Designing a minibinder against 2-C-methyl-D-erythritol 2,4-cyclodiphosphate synthase

The target is bacterial 2-C-methyl-D-erythritol 2,4-cyclodiphosphate synthase: MRIGLGFDVHPLVEGRELILGGIKVPYERGLDGHSDADVLLHALVDALLGAAALGDIGQYFPPQDPQWLGISSLVLLKEVWDKVSRLGYRVGNVDAVLVAERPRLAPYLPAMRENIARVLEVGLEQVGLKATTTEGLGFTGRGEGIAAFVTVLLFLDKEIPRDL

The starting binder is: GFNDGVPLDPEKLTRKDLLAIVKETLEVMLVFLAEFSAAMDKYGINADEFYYLIEYGPPRTERQKRFYAEYLALVEKLRKAVEQVVASH

Modelled complex:
């Protein structure tokens, strides 16, 4: 049984779509980075890899590798989940926070939770997700970027508590 | 970064303990975010510069090197704080 942590930051830029948790969120800017730059799913990938002691996202999906250019981060999440689950792990819980001044994310959080739960083969009750601002403070409050952090509990199949 | 998970003993922990560990770990990460954001402001590092420092490194200027050293210290402080959350249960 292990707890993993993920943290990621992507800058907001013009000319990109805003993709979070596999959901296109209407906004005049999007996140810059490789793949679709989905900061929530990147943080979740790092949390899963960390919990399984498998390294980090950059080892598996290098930013200079053209294979991953423009790809949906749900594909990256599925690739990592296949590796982690083959080791016999199952997800006990995911708890995540998106930190963004704008846009308002609350209407889109349920669909993001559904995407995550589906890929990780868990119920919606096992995926906590909230959005917050920093009330104008720091790089997120200035609208320079969006941050995400994620915690994941992983169990080996034989370790899953009966009432979790 | 955050890639080394913390082991838990399932024979010593209840479901209530596990939920408390997850909640307390998230609270520690929010403190990290505040400290991280303050470090970015202190050295004048914006989100774009931070992102490219992490993805494409290494830091090049003295300002970037000093920020990066403080960032790594904050990451280590966060790791130790999470270990302490686990140890307290």

All structures and binding outcomes here are computed predictions, not measurements.

What happens when the starting binder, our first parent sequence, receives Leu18→Trp in helix 1 and Ala47→Val in helix 2?

Prediction: Binding is expected to stay about the same, and the parent sequence stands. Trp18 trades the target's Met1 for its Ile3, Asn93 and Leu153. Val47 reaches target Phe139 but loses a backbone hydrogen bond to target Glu144, so gains and losses may cancel.

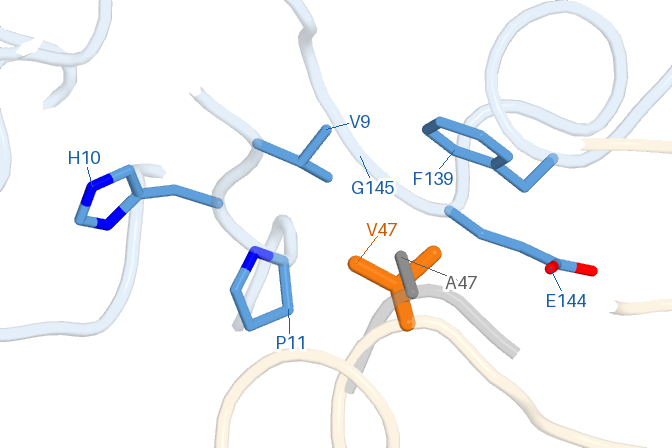
Ala47→Val near target Pro11, Phe139 and Glu144, with the old side chain gray, the new one orange and target residues blue. Throughout, dashed lines are the polar contacts of just the one model drawn; the text counts only contacts that most of the models share.

How about Leu13→Met in a loop and Met29→Val in helix 1?

Prediction: The calculation disfavors this variant. Position 13 loses its marginal contact with target Met1, while Val29 still meets target Leu5 and Phe149. Valine's branched side chain may suit the helix poorly, but neither mutation is tested alone.

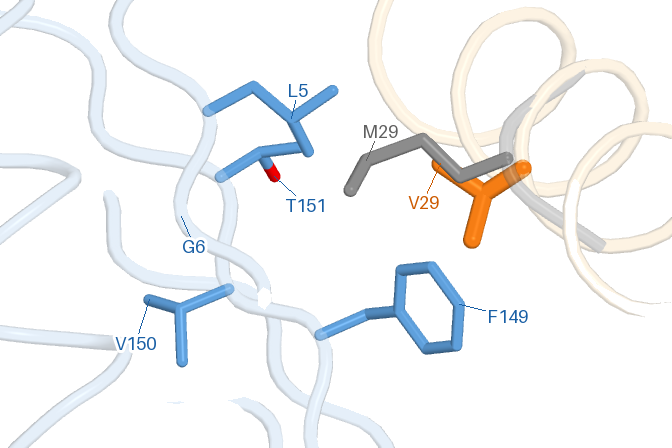
Met29→Val beside target Leu5 and Phe149.

What do Phe2→Leu in the binder's strand and Phe36→His in helix 1 do?

Prediction: They are predicted to diminish binding. Leu2 keeps target Leu5 but loses Phe7, and His36 keeps target Phe7 and Phe139 but loses Val9. Polar histidine may be a poorer match for this hydrophobic patch.

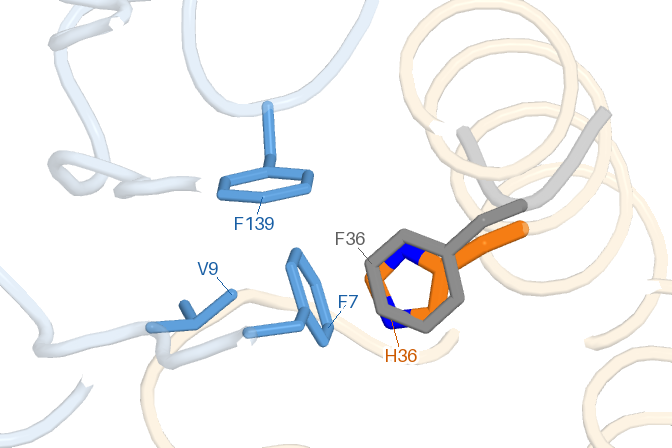
Phe36→His among target Phe7, Val9 and Phe139.

And if the same positions take Phe2→Ala and Phe36→Lys?

Prediction: The predicted effect is strongly negative. The binder cannot be placed reliably, so its new contacts are unknown. Both rings that lay against target Phe7 are gone, and a charge in that nonpolar region is plausibly costly.

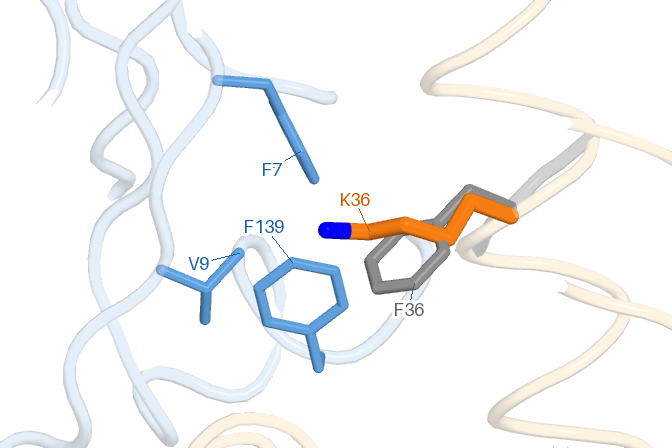
Phe36→Lys, with the variant laid onto the earlier design's pose, near target Phe7, Val9 and Phe139.

Moving to helix 2, what follows from Tyr51→Asn and Tyr56→Ala?

Prediction: This variant is predicted to bind worse. Tyr51 rests on target His10, Pro11 and Gly33 and hydrogen-bonds to the backbone of target His34, whereas Asn51 only skims the surface. Ala56 loses the tyrosine's contact with target Pro63. The shorter side chains may lack the necessary reach.

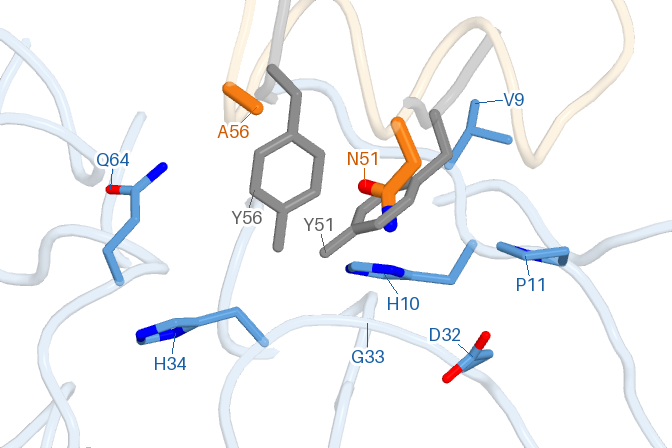
Tyr51→Asn and Tyr56→Ala with target His10, Pro11, His34 and Gln64.

What if Tyr51→Asn is paired with Ile21→Tyr in helix 1?

Prediction: The calculation strongly disfavors the pair. Tyr21 makes fuller contact with target Ile3, but Asn51 again sits loosely, and binder Ala47 parts from target Glu144, as in the previous variant. The shared mutation is the likely culprit, though the contacts do not explain the larger drop.

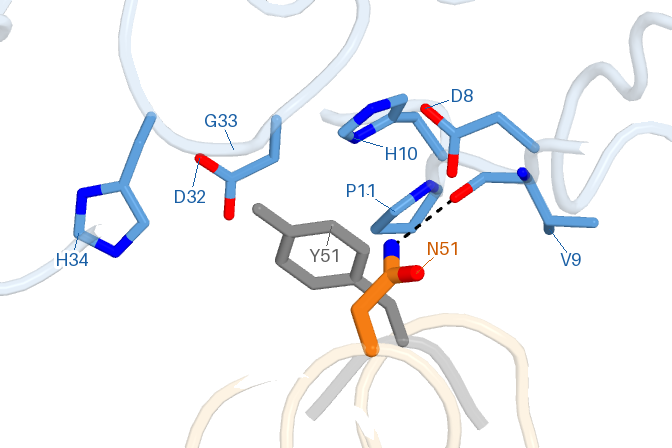
Tyr51→Asn near target Asp8, Val9, His10 and Pro11.

What would you expect of Val22→Gln alone, in helix 1?

Prediction: It is predicted to bind far better, and becomes the parent sequence. Valine simply leans on target Asp95 and Leu153. Glutamine keeps those contacts and hydrogen-bonds to the backbones and side chains of target Asn93 and Thr151. Its longer, amide-tipped side chain appears to satisfy polar groups on these strands that valine cannot.

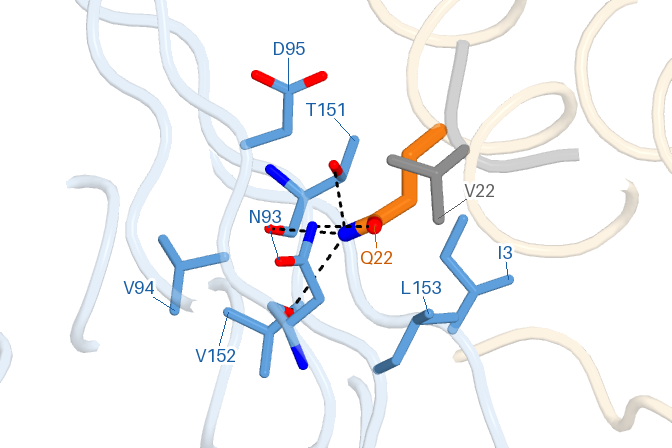
Val22→Gln among target Asn93, Asp95, Thr151 and Leu153.

On this background, how do Leu33→Tyr in helix 1 and Tyr51→Trp in helix 2 fare?

Prediction: The predicted effect is negative. Tyr33 adds contacts, including a hydrogen bond to target Thr140. Trp51 meets target His10 and His34 but gives up Pro11 and Gly33, and binder Ala47 loses its hydrogen bond to target Glu144. Losses along helix 2 may outweigh the gains.

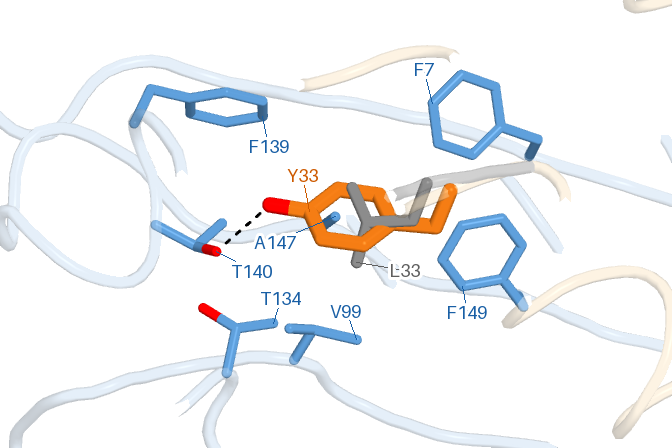
Leu33→Tyr with target Val99, Phe139, Thr140 and Phe149.

What about Ser37→Phe and Asp41→Trp, further along helix 1?

Prediction: Together they are predicted to diminish binding. Where serine touched target Phe139, Phe37 spreads over that residue and its neighbors. Trp41 forfeits a salt bridge to target Arg142 and finds no lasting partner. The added bulk may fit awkwardly, but the two effects cannot be separated.

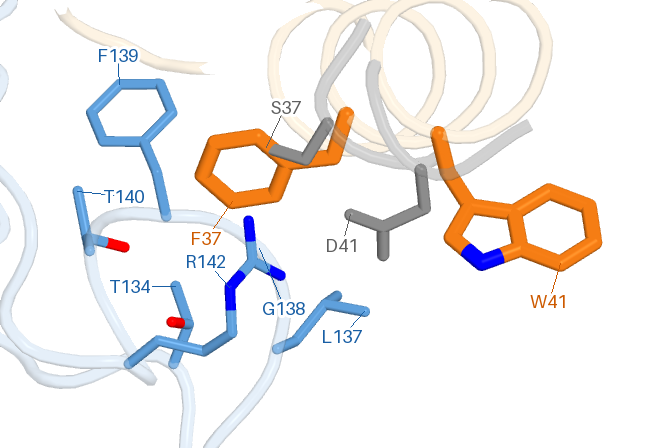
Ser37→Phe and Asp41→Trp near target Thr134, Phe139 and Arg142.

Where do Gln22→His and the loop mutation Asn46→Lys leave us?

Prediction: The calculation disfavors them, so Gln22 stays. Lys46 settles against target Glu144. His22 still hydrogen-bonds to the side chains of target Asn93 and Thr151, but no longer to their backbones, suggesting that a rigid ring cannot reproduce glutamine's geometry.

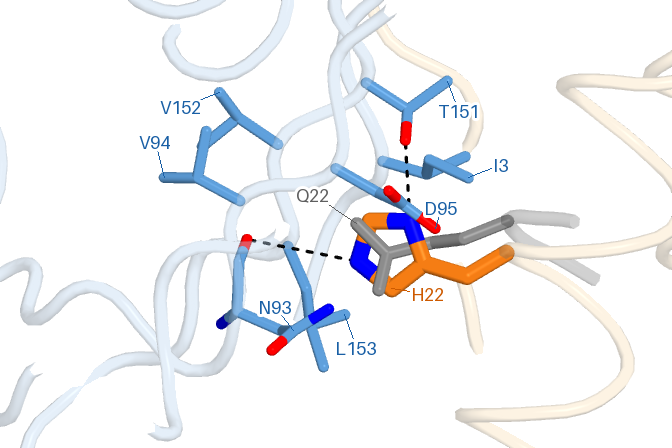
Gln22→His beside target Asn93, Thr151 and Leu153.

What is the effect of Leu19→Ala in helix 1 with Tyr52→Ile in helix 2?

Prediction: The predicted effect is neutral, and neither mutation is kept. Ala19 loses touch with target Asn93, and Ile52 gives up a faint contact with target Asp32. These contacts may be minor, or offset by new hydrogen bonds from the binder's strand.

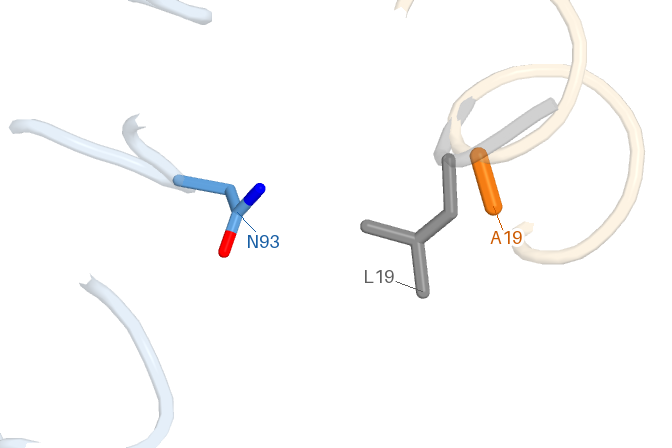
Leu19→Ala near target Asn93.

How does the binder respond to Asp4→Ile in the strand and Asp48→Arg in helix 2?

Prediction: The pair is predicted to boost binding and is carried forward. Position 4 exchanges a backbone hydrogen bond to target Arg2 for backbone pairing and packing with target Leu5, while binder Phe2 pairs with target Phe7. Isoleucine suits strands and may help this alignment. Arg48 sits more firmly on target Pro11 and may relieve repulsion near target Asp32. Either mutation could be responsible.

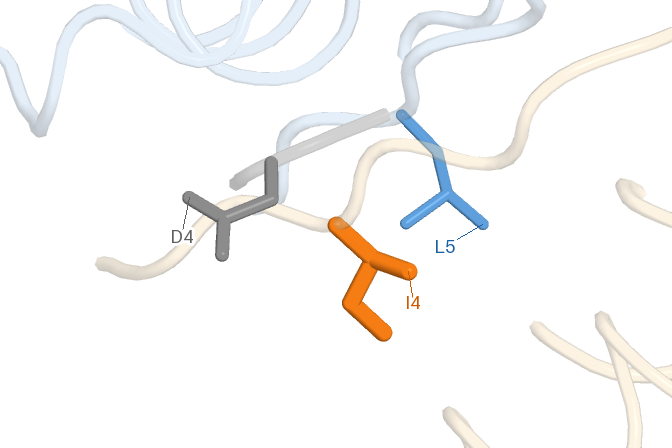
Asp4→Ile beside target Leu5, with the old binder laid onto the new pose.

What comes of Met29→Ala and Phe32→Trp, a turn apart in helix 1?

Prediction: The calculation favors this variant, making it the parent sequence. Ala29 releases target Leu5 but keeps Phe149, and Trp32 spans target Phe7 and Phe149 where phenylalanine met only Phe7. The small, helix-friendly alanine may make room for the larger ring, though neither change is isolated.

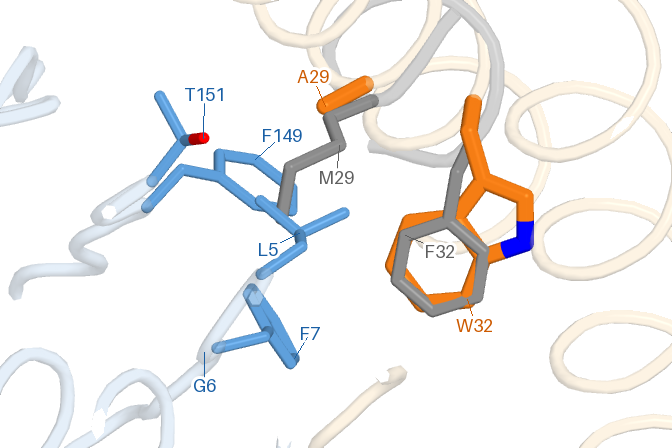
Met29→Ala and Phe32→Trp with target Leu5, Phe7 and Phe149.

How would you rank Pro7→Lys in the strand with Leu18→Asn in helix 1?

Prediction: Computed binding is essentially unchanged, and the parent sequence remains. Like proline, Lys7 only grazes target Met1 and Arg2. Asn18 retains target Leu153 but loses Met1 and Phe155. Given the earlier tryptophan result, position 18 seems tolerant.

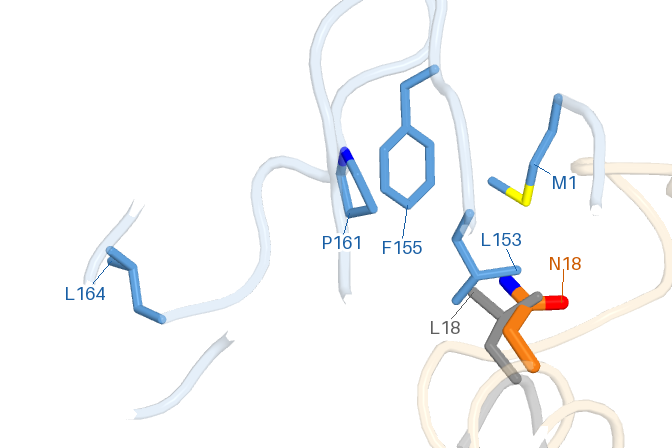
Leu18→Asn near target Met1, Leu153 and Phe155.

What of Arg15→Ala and Asp41→Lys, at opposite ends of helix 1?

Prediction: The calculation shows no clear preference, so neither is adopted. Ala15 keeps target Leu164 but loses Asp163, and Lys41 breaks the salt bridge to target Arg142. That bridge seems dispensable, so its loss alone is unlikely to explain the Phe37 and Trp41 result.

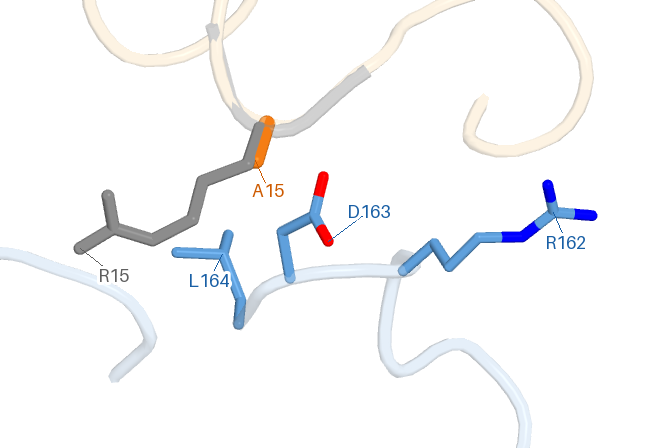
Arg15→Ala beside target Arg162, Asp163 and Leu164.

What happens with Phe2→Gly in the strand and Lys23→Asn in helix 1?

Prediction: This variant is predicted to bind about as well as the parent sequence, which is retained. Asn23, like lysine, merely brushes target Asp95. Gly2 loses the ring's contact with target Phe7 but preserves backbone pairing. This hints that position 36 drove the earlier losses involving Phe2, although the parent sequence differed then.

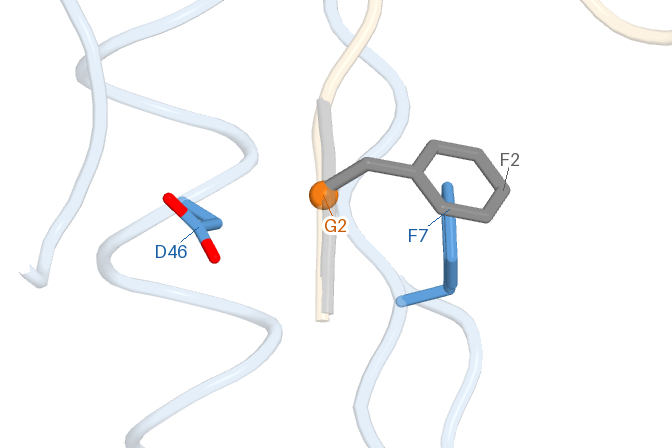
Phe2→Gly near target Phe7 and Asp46.

The best design overall carries Asp4→Ile, Val22→Gln, Met29→Ala, Phe32→Trp and Asp48→Arg. It is predicted to bind far better than the start, with a confidently modelled interface.

Its sequence is: GFNIGVPLDPEKLTRKDLLAIQKETLEVALVWLAEFSAAMDKYGINAREFYYLIEYGPPRTERQKRFYAEYLALVEKLRKAVEQVVASH

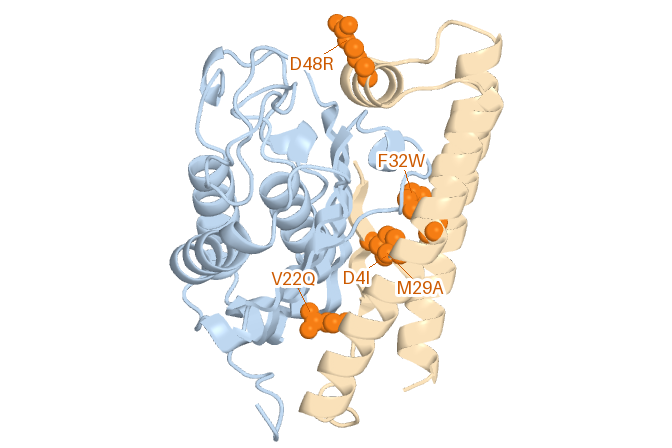
The whole final complex, with the target pale blue, the binder pale orange and side chains that differ from the start as orange spheres.

So what does this target want from a binder? The predictions most clearly favor glutamine at binder position 22, hydrogen-bonding to target Asn93 and Thr151. They also favor a strand paired with the target's backbone from Met1 to Phe7, and a hydrophobic helix face, with binder Trp32, Leu33 and Phe36 covering target Phe7, Phe139 and Phe149. In the binder, hydrophobic Ile4 with positive Arg48, and small Ala29 with bulky Trp32, are supported only as pairs. Tyrosine is the preferred residue among those tried at position 51, against target His10 and Pro11.

The predictions disfavor variants that put polar or charged residues at binder position 36, histidine at 22, asparagine or tryptophan at 51, or large rings at both 37 and 41, though each came as part of a pair. Binder positions 7, 15, 18, 19, 23 and 52 appear more forgiving, and extra contacts alone do not ensure better predicted binding.